# Editing a minibinder against an antibiotic biosynthesis monooxygenase

How does a small helical protein grip a surface that mixes greasy side chains with charged ones? This site on an antibiotic biosynthesis monooxygenase from Actinomycetota poses that problem: across its helices and strands, nonpolar patches that favor burial lie beside charges that need water or a partner.

Target sequence: MSYLNVFRYTLREDCDVAAYDALAVEMYSLAATNTEYEFESIERVAESEHSGVVLERFGSLEGARRWAKCPEHRAAMKRGRAEFYESYAGMGAVLDHEYHFDRATNTSQRSTFAE

Starting binder, 90 residues: MLSEEARFARELIERLKRFLKERGYLKLAKAFQTYADFALGSPPRRALKILDFAEEKVREAAPDDEEAKREARRVKREGEEYEERKRRER

Here is the predicted structure of the unmutated complex.
């Protein structure tokens, strides 16, 4: 069952945002290149220069849990709390379905993930 | 609305991703999709900076592949030229 984690963040006004982006990209690259995490994709939606939402998709809750326990990821989150984040919040859910419409490509699709 | 910078950064990274995939760097190409997705959602001033990380990753992952390294440098340069052009238009 596909699993979605929604992560909303706010960075400190005075933090090194380039360093934050480097750390974030390295972590998502680590997740994407190691099959044990079942990482599928991310989507970042910046709300401002210092805030945004990330949708993190995994093939299962178990994959997402292994990612949460990854030592490199945990160290990156600890560094984030010490150096970058003003605040953050997250939610996780097992996906029921998804759908997509794209006028430019005349695409309309729906997928249901129930077993 | 997504910025022109973010869309361009995504396009450049995806071009490099396809190049790497065709050369057999399948694992690296997966990483590059995350770079492209991250860049698309970036603020305009930060989107093209993701190309620096992408170029560095090609150098690290394919140190003996001169063609891949050349393509990565070309992609990074195209991003820099875009930024320079935008600066002159202000």
């Amino acid at each position: 069952m596909s699993y979605l984690n929604v992560f909303r963040y706010t960075l400190r006004e005075d933090c090194d945002v380039a360093a934050y982006d480097a750390l974030a990209v390295e972590m998502y690259s680590l997740a994407a290149t190691n099959t044990e995490y079942e990482f599928e994709s991310i989507e970042r939606v910046a709300e401002s220069e210092h805030s945004g939402v990330v949708l993190e998709r995994f093939g299962s809750l178990e994959g997402a849990r292994r990612w949460a326990k990854c030592p490199e990821h945990r160290a990156a989150m600890k560094r984030g709390r010490a150096e970058f984040y003003e605040s953050y919040a997250g939610m996780g859910a097992v996906l029921d379905h998804e759908y997509h419409f794209d006028r430019a490509t005349n695409t309309s699709q729906r997928s249901t993930f129930a077993e | 609305m997504l910025s022109e910078e973010a869309r361009f950064a995504r396009e450049l990274i995806e071009r490099l991703k396809r190049f790497l995939k065709e050369r057999g760097y399948l694992k690296l190409a997966k990483a590059f999709q995350t770079y492209a997705d991250f860049a698309l959602g970036s603020p305009p001033r930060r989107a093209l900076k993701i190309l620096d990380f992408a170029e560095e990753k090609v150098r690290e992952a394919a140190p003996d592949d001169e063609e891949a390294k050349r393509e990565a440098r070309r992609v990074k340069r195209e991003g820099e030229e875009y930024e320079e052009r935008k600066r002159r238009e202000r």

Nothing here has been tested at the bench; all structures and binding effects are computed. Each round edits the baseline, the best design so far.

## Round 1: Y35I and R45S

Binder Tyr35, in helix 2, rests on target Val25 and Ser29, while loop residue Arg45 has no lasting contact. What these edits produce is much tighter predicted binding, and they become the baseline.

Ile35 keeps the Val25 contact, Ser45 hydrogen-bonds to target Glu49, and binder Thr34 now reaches target Ile42. Either the compact hydrophobe or the new bond could explain the gain.

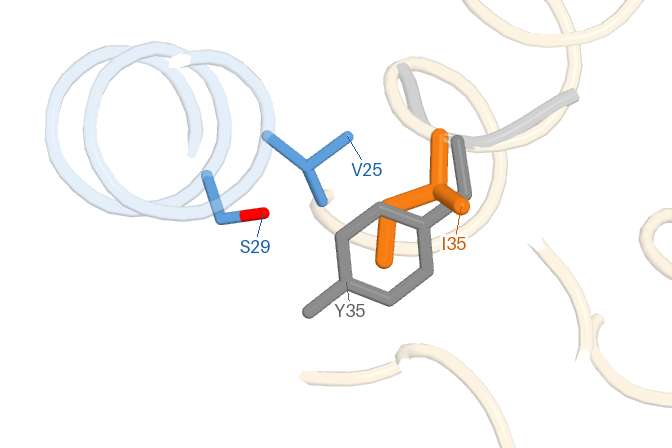
Y35I beside target Val25 and Ser29, with the old side chain gray, the new one orange and target residues blue. Here and below, any dashes link polar atoms that lie close in one sampled model; only those that persist from model to model count as bonds in the text.

## Round 2: F53L

In binder helix 3, Phe53 only grazes target Ala22. One would expect the leucine variant to bind more tightly, so it is carried forward.

Leu53 settles against target Asp21, Ala22 and Val25. Its branched side chain probably fits this helix surface better than a flat ring does.

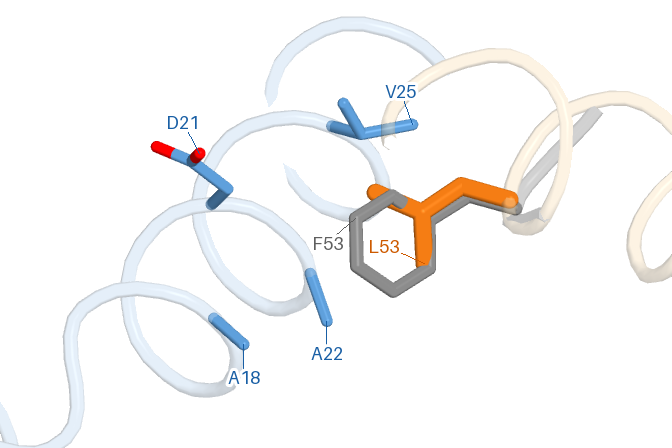
F53L with target Ala18, Asp21, Ala22 and Val25.

## Round 3: I50K

Binder Ile50, also in helix 3, lies against target Asp21. With lysine here, the binder is predicted to hold on far less strongly, and the baseline stands.

Lys50 forms a salt bridge with Asp21 but sits close to the target's positive Arg44, and binder Leu53 loses its Asp21 contact. Repulsion and disturbed packing may outweigh the new charge pair.

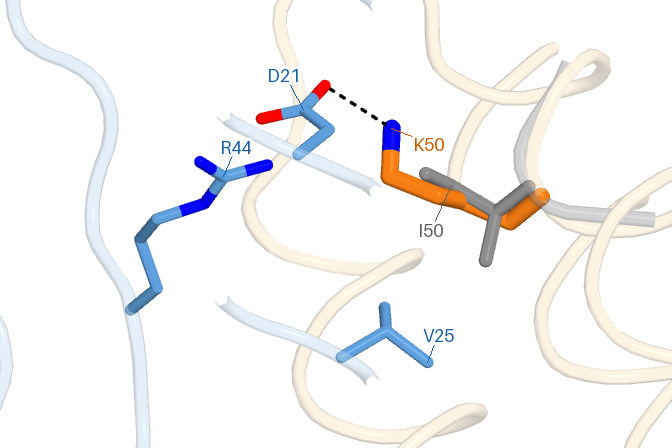
I50K with target Asp21, Val25 and Arg44.

## Round 4: A31M and K57H

Binder Ala31 touches target Ser29 from helix 2, and Lys57 forms a salt bridge with target Glu26 from helix 3. The computed result is much weaker binding, so the pair is dropped.

Met31 extends to target Thr33, but His57 merely brushes Val25 and Ser29. Losing the salt bridge is a plausible cost, though the edits are not tested separately.

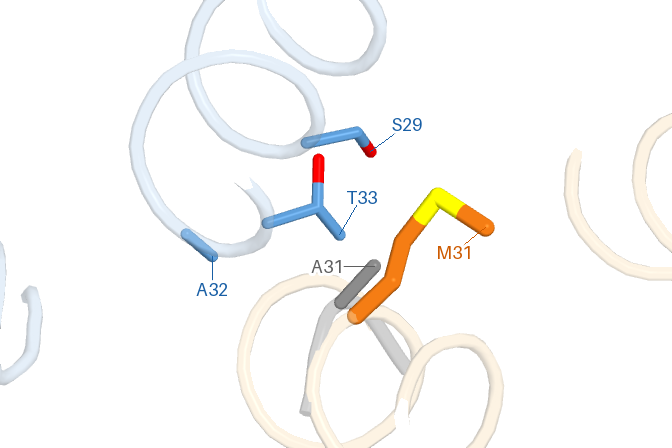
A31M with target Ser29, Ala32 and Thr33.

## Round 5: A31T and I35Y

Binder Ala31 meets target Ser29, and Ile35 meets Val25. This variant is expected to bind about as tightly as the baseline, which stays.

Thr31 hydrogen-bonds to Ser29 and Tyr35 still covers Val25, while binder Thr34 loses target Phe39 and Ile42. Gains and losses may cancel. The restored tyrosine also cautions against crediting round 1 to isoleucine alone.

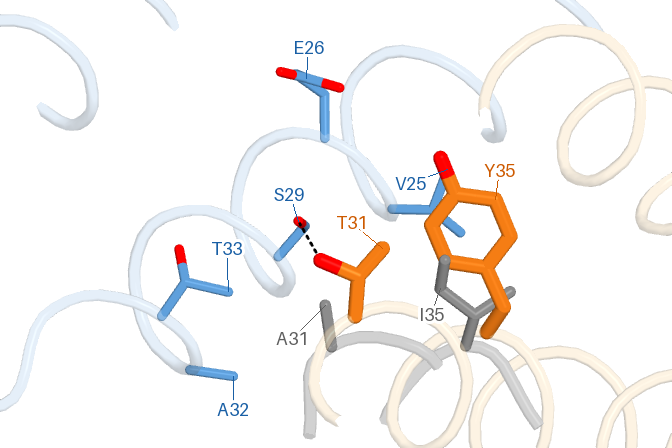
A31T and I35Y with target Val25, Glu26, Ser29, Ala32 and Thr33.

## Round 6: I35M and L53G

Binder Ile35 and Leu53 share target Val25, with Leu53 also covering Asp21 and Ala22. Edited this way, the binder is predicted to bind less strongly, and neither edit is kept.

Met35 still reaches Val25, but Gly53 makes no stable contact. Glycine removes packing and tends to loosen helices, making it the likelier, though unproven, cause.

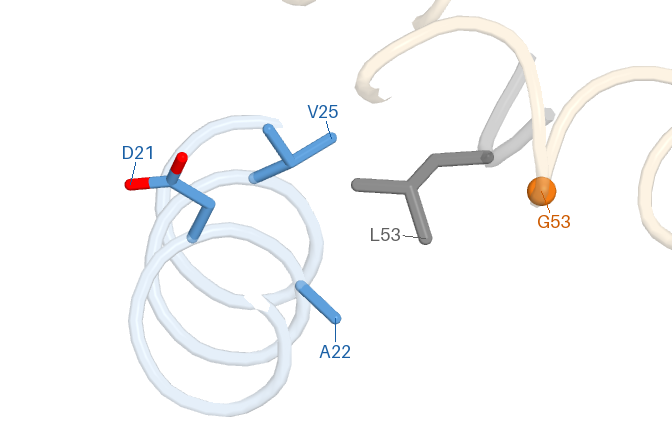
L53G with target Asp21, Ala22 and Val25.

## Round 7: S42D and P43K

In the binder loop after helix 2, Ser42 hydrogen-bonds to target Arg44, and Pro43 leans on Ala46 and Glu49. The edits produce far weaker predicted binding and are discarded.

The complex cannot be modelled reliably, so new contacts are unknown. The charges look complementary on paper, but the loop's shape may depend on a small serine or a rigid proline.

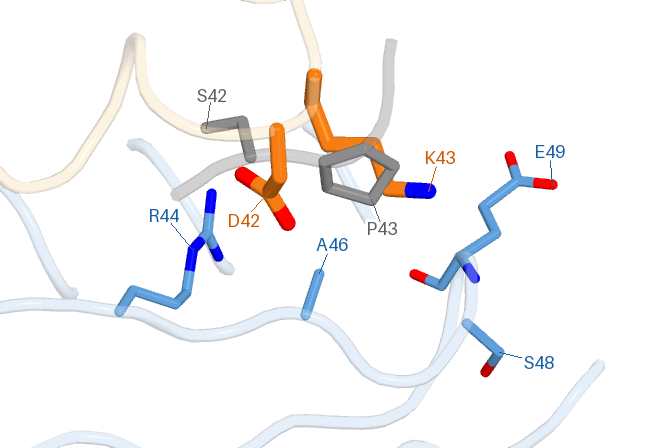
S42D and P43K with target Arg44, Ala46, Ser48 and Glu49.

## Round 8: D37E and I50V

Binder Asp37, in helix 2, skims target Ile42, while Ile50 contacts Asp21. One would expect roughly the same affinity from this variant, and the baseline remains.

The longer Glu37 rests on Ile42, Val50 falls out of contact, and binder Arg46 gains a salt bridge with target Glu49. These small shifts may balance out.

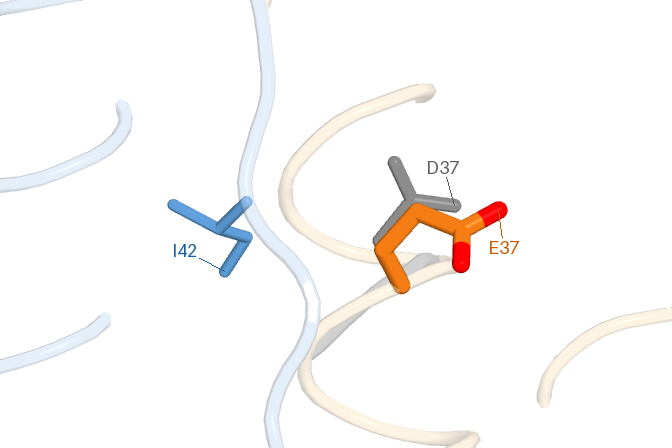
D37E beside target Ile42.

## Round 9: M1V and R46Y

Binder Met1 lightly touches target Val45, Ala46 and Glu47. The binder's loop residue Arg46 lies on target Val17 near Arg44, pairs with Asp21 and hydrogen-bonds to the Glu49 backbone. With both replaced, predicted binding is far weaker, so the baseline holds.

No trustworthy pose emerges. Tyrosine cannot supply arginine's salt bridge, which makes R46Y the stronger suspect.

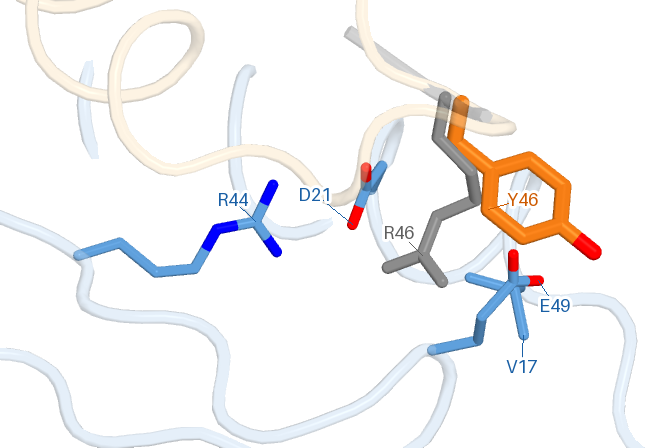
R46Y with target Val17, Asp21, Arg44 and Glu49.

## Round 10: K27R and I50L

Binder Lys27, in helix 2, just reaches target Thr33, and Ile50 sits against Asp21. Weaker binding is the computed outcome, and the pair is set aside.

Arg27 remains marginal, Leu50 only skims Asp21 and Val25, and binder Leu53 loses Asp21. Leucine's different branching might unsettle this patch, but either edit could contribute.

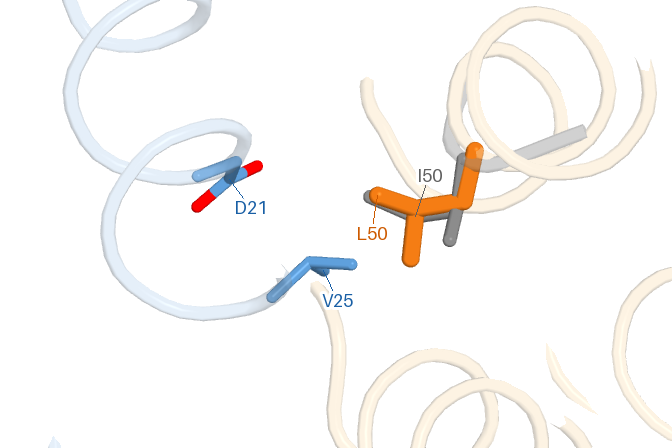
I50L with target Asp21 and Val25.

## Round 11: M1R

The binder's terminal Met1 glances off target Val45, Ala46 and Glu47. The arginine variant is expected to bind about as well as the baseline and is not adopted.

Arg1 finds no steady partner. The terminus apparently contributes little, which adds to the suspicion on R46Y in round 9.

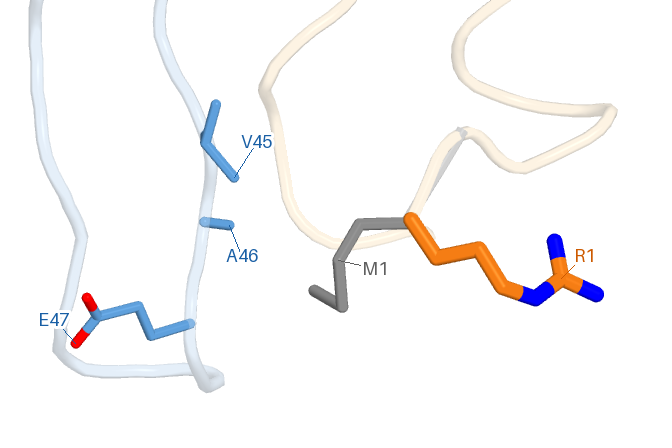
M1R near target Val45, Ala46 and Glu47.

## Round 12: S42W

Binder Ser42 offers a hydrogen bond to target Arg44. If it becomes tryptophan, the binder is predicted to bind far less strongly, so serine stays.

The model finds no dependable arrangement. Tryptophan removes the hydroxyl and adds a bulky ring that this loop may have no room for.

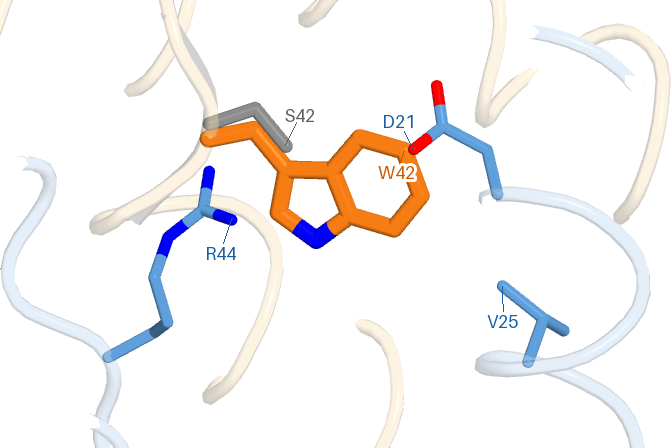
S42W with target Asp21, Val25 and Arg44.

## Round 13: K30N

Binder Lys30, in helix 2, has only a faint contact with target Ala32. What asparagine produces is essentially unaltered predicted binding, leaving the baseline in place.

Asn30 touches Ala32 just as lightly, suggesting that lysine's charge matters little here.

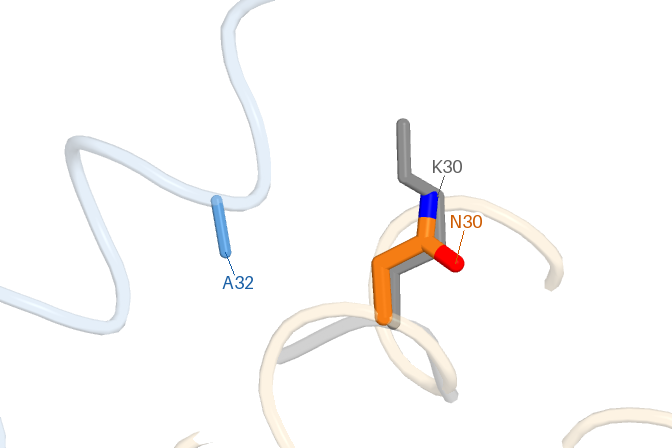
K30N beside target Ala32.

## Round 14: L53D

Binder Leu53 covers target Asp21, Ala22 and Val25. One would expect the aspartate variant to bind more weakly, and leucine is retained.

Asp53 keeps Ala22 and Val25 but loses Asp21. A carboxylate is probably ill suited to a nonpolar patch beside another acid.

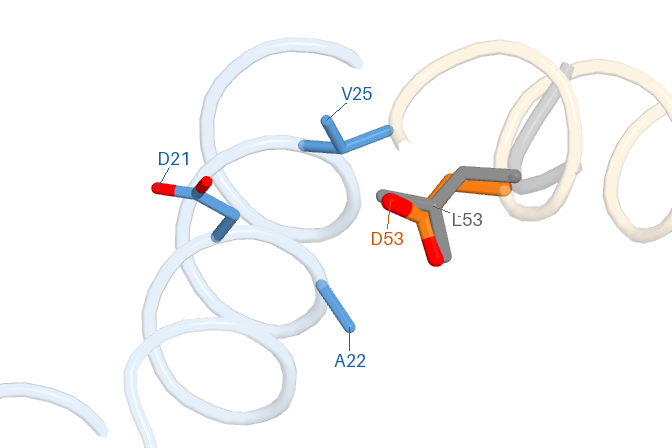
L53D with target Asp21, Ala22 and Val25.

## Round 15: R46L

Binder Arg46 links target Val17, Asp21 and the Glu49 backbone, despite the nearby target Arg44. With leucine instead, predicted binding falls sharply, and the edit is rejected.

Leu46 rests on Val17 and Glu49, but the salt bridge and hydrogen bond vanish. Those polar links seem worth more than relief from the like charge.

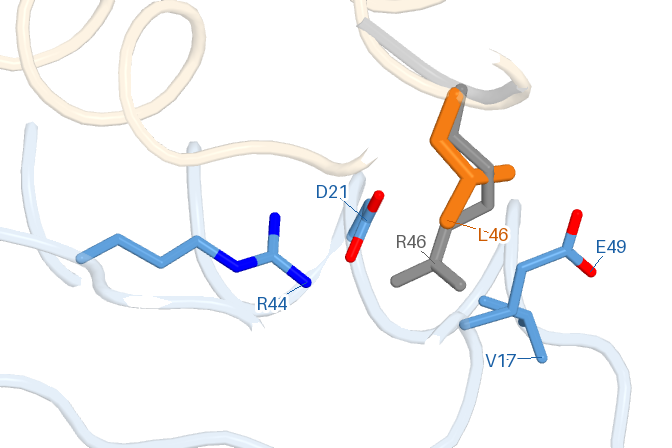
R46L with target Val17, Asp21, Arg44 and Glu49.

## Round 16: I35A

Binder Ile35 presses against target Val25. Trimming it to alanine produces much weaker computed binding, so isoleucine stays.

Ala35 scarcely reaches Val25, and binder Ile50 and Leu53 both lose target Asp21. New polar contacts elsewhere do not compensate. The position apparently needs nonpolar bulk, which tyrosine and methionine also provide.

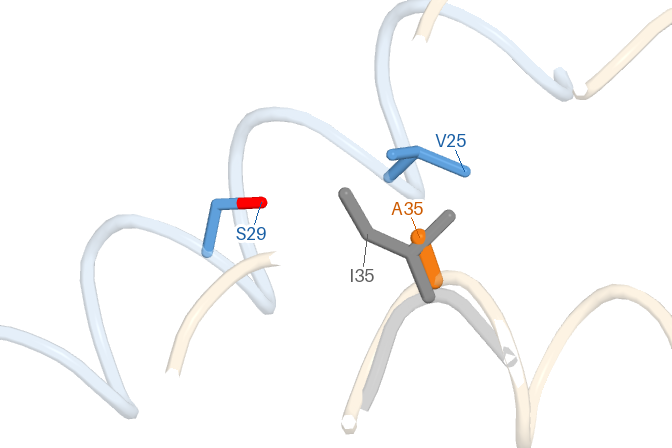
I35A with target Val25 and Ser29.

## Round 17: G41P and I50V

At the end of helix 2, binder Gly41 uses its backbone to hydrogen-bond with target Arg44 and the backbone of Ala46; Ile50 contacts Asp21. This variant is expected to bind far more weakly and is dropped.

Its placement on the target is uncertain. Val50 was tolerated in round 8, so suspicion falls on proline, which lacks an amide hydrogen and restricts the backbone.

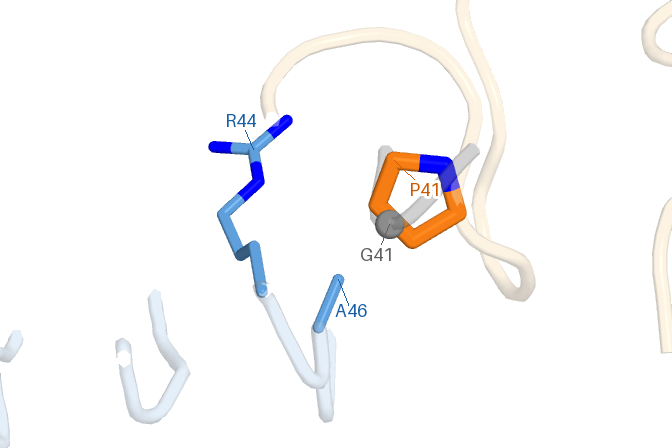
G41P with target Arg44 and Ala46.

## Round 18: K30I and K69R

Binder Lys30 brushes target Ala32, while Lys69, in helix 4, has no regular contact. Edited this way, the binder is predicted to bind about as strongly, and the baseline is unchanged.

Ile30 sits more snugly on Ala32, and Arg69 remains unengaged. Extra packing at this edge seems to add little.

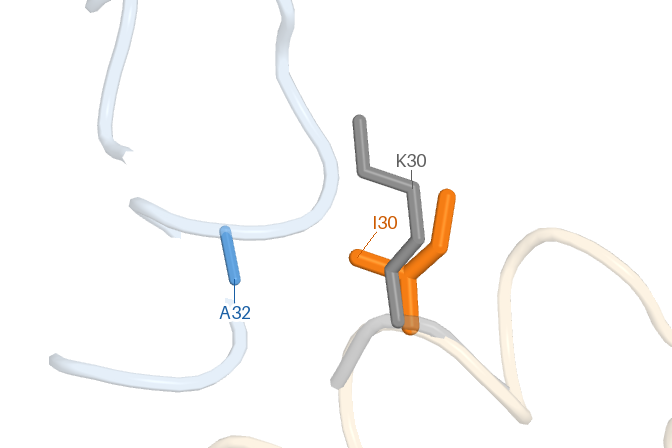
K30I beside target Ala32.

## Round 19: A31M and T34V

In helix 2, binder Ala31 touches target Ser29, and Thr34 nestles among Tyr28, Phe39 and Ile42. The pair produces tighter predicted binding and becomes the baseline.

Met31 adds target Thr33, while Val34 keeps threonine's neighbors. Binder Lys30 gains target Glu40, and binder Phe38 gains a backbone hydrogen bond to Arg44. Swapping a hydroxyl for a methyl plausibly suits this greasy patch, though neither edit is isolated. Met31's presence here also points toward K57H as the liability in round 4.

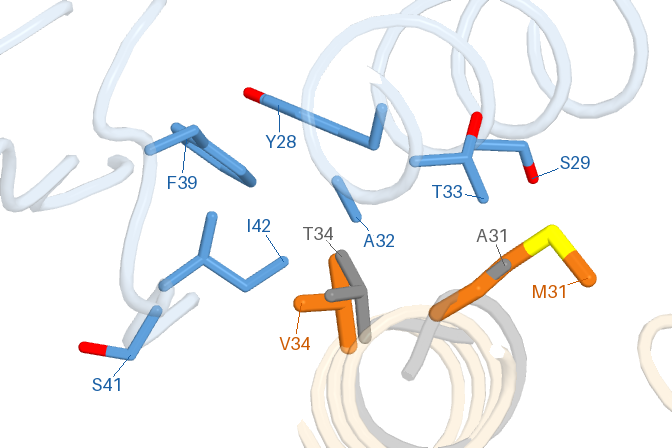
T34V and A31M with target Tyr28, Ser29, Ala32, Thr33, Phe39, Ser41 and Ile42.

## The resulting design

The best design carries A31M, T34V, Y35I, R45S and F53L. Its interface is modelled confidently, with much tighter predicted binding than the start.

Final binder: MLSEEARFARELIERLKRFLKERGYLKLAKMFQVIADFALGSPPSRALKILDLAEEKVREAAPDDEEAKREARRVKREGEEYEERKRRER

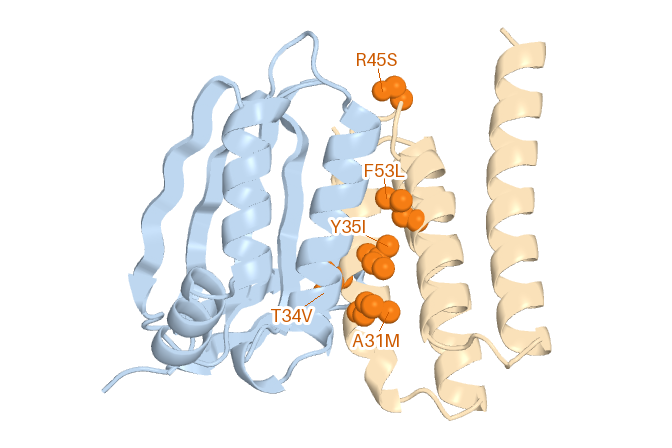
The final complex, with the target pale blue, the binder pale orange and side chains that differ from the start as orange spheres.

## What this target wants

The predictions favor a nonpolar binder face: a substantial hydrophobe at 35 and leucine at 53 around target Val25, with Met31 and Val34 as a pair near target Tyr28 and Ser29. Binder Phe38, never edited, spans the target's helix and strand, while Ile50 borders target Asp21.

In the binder's loop, they favor keeping Gly41 for backbone bonding, Ser42 facing target Arg44, Pro43 and Ser45 beside Glu49, and Arg46 paired with Asp21. Binder positions 1, 30 and 69 appear forgiving.

The predictions argue against alanine at binder position 35, bulk at 42, leucine at 46, lysine at 50 and aspartate at 53, and less directly against proline at 41, glycine at 53 and histidine at 57. They favor adding a charge only when its whole neighborhood suits it.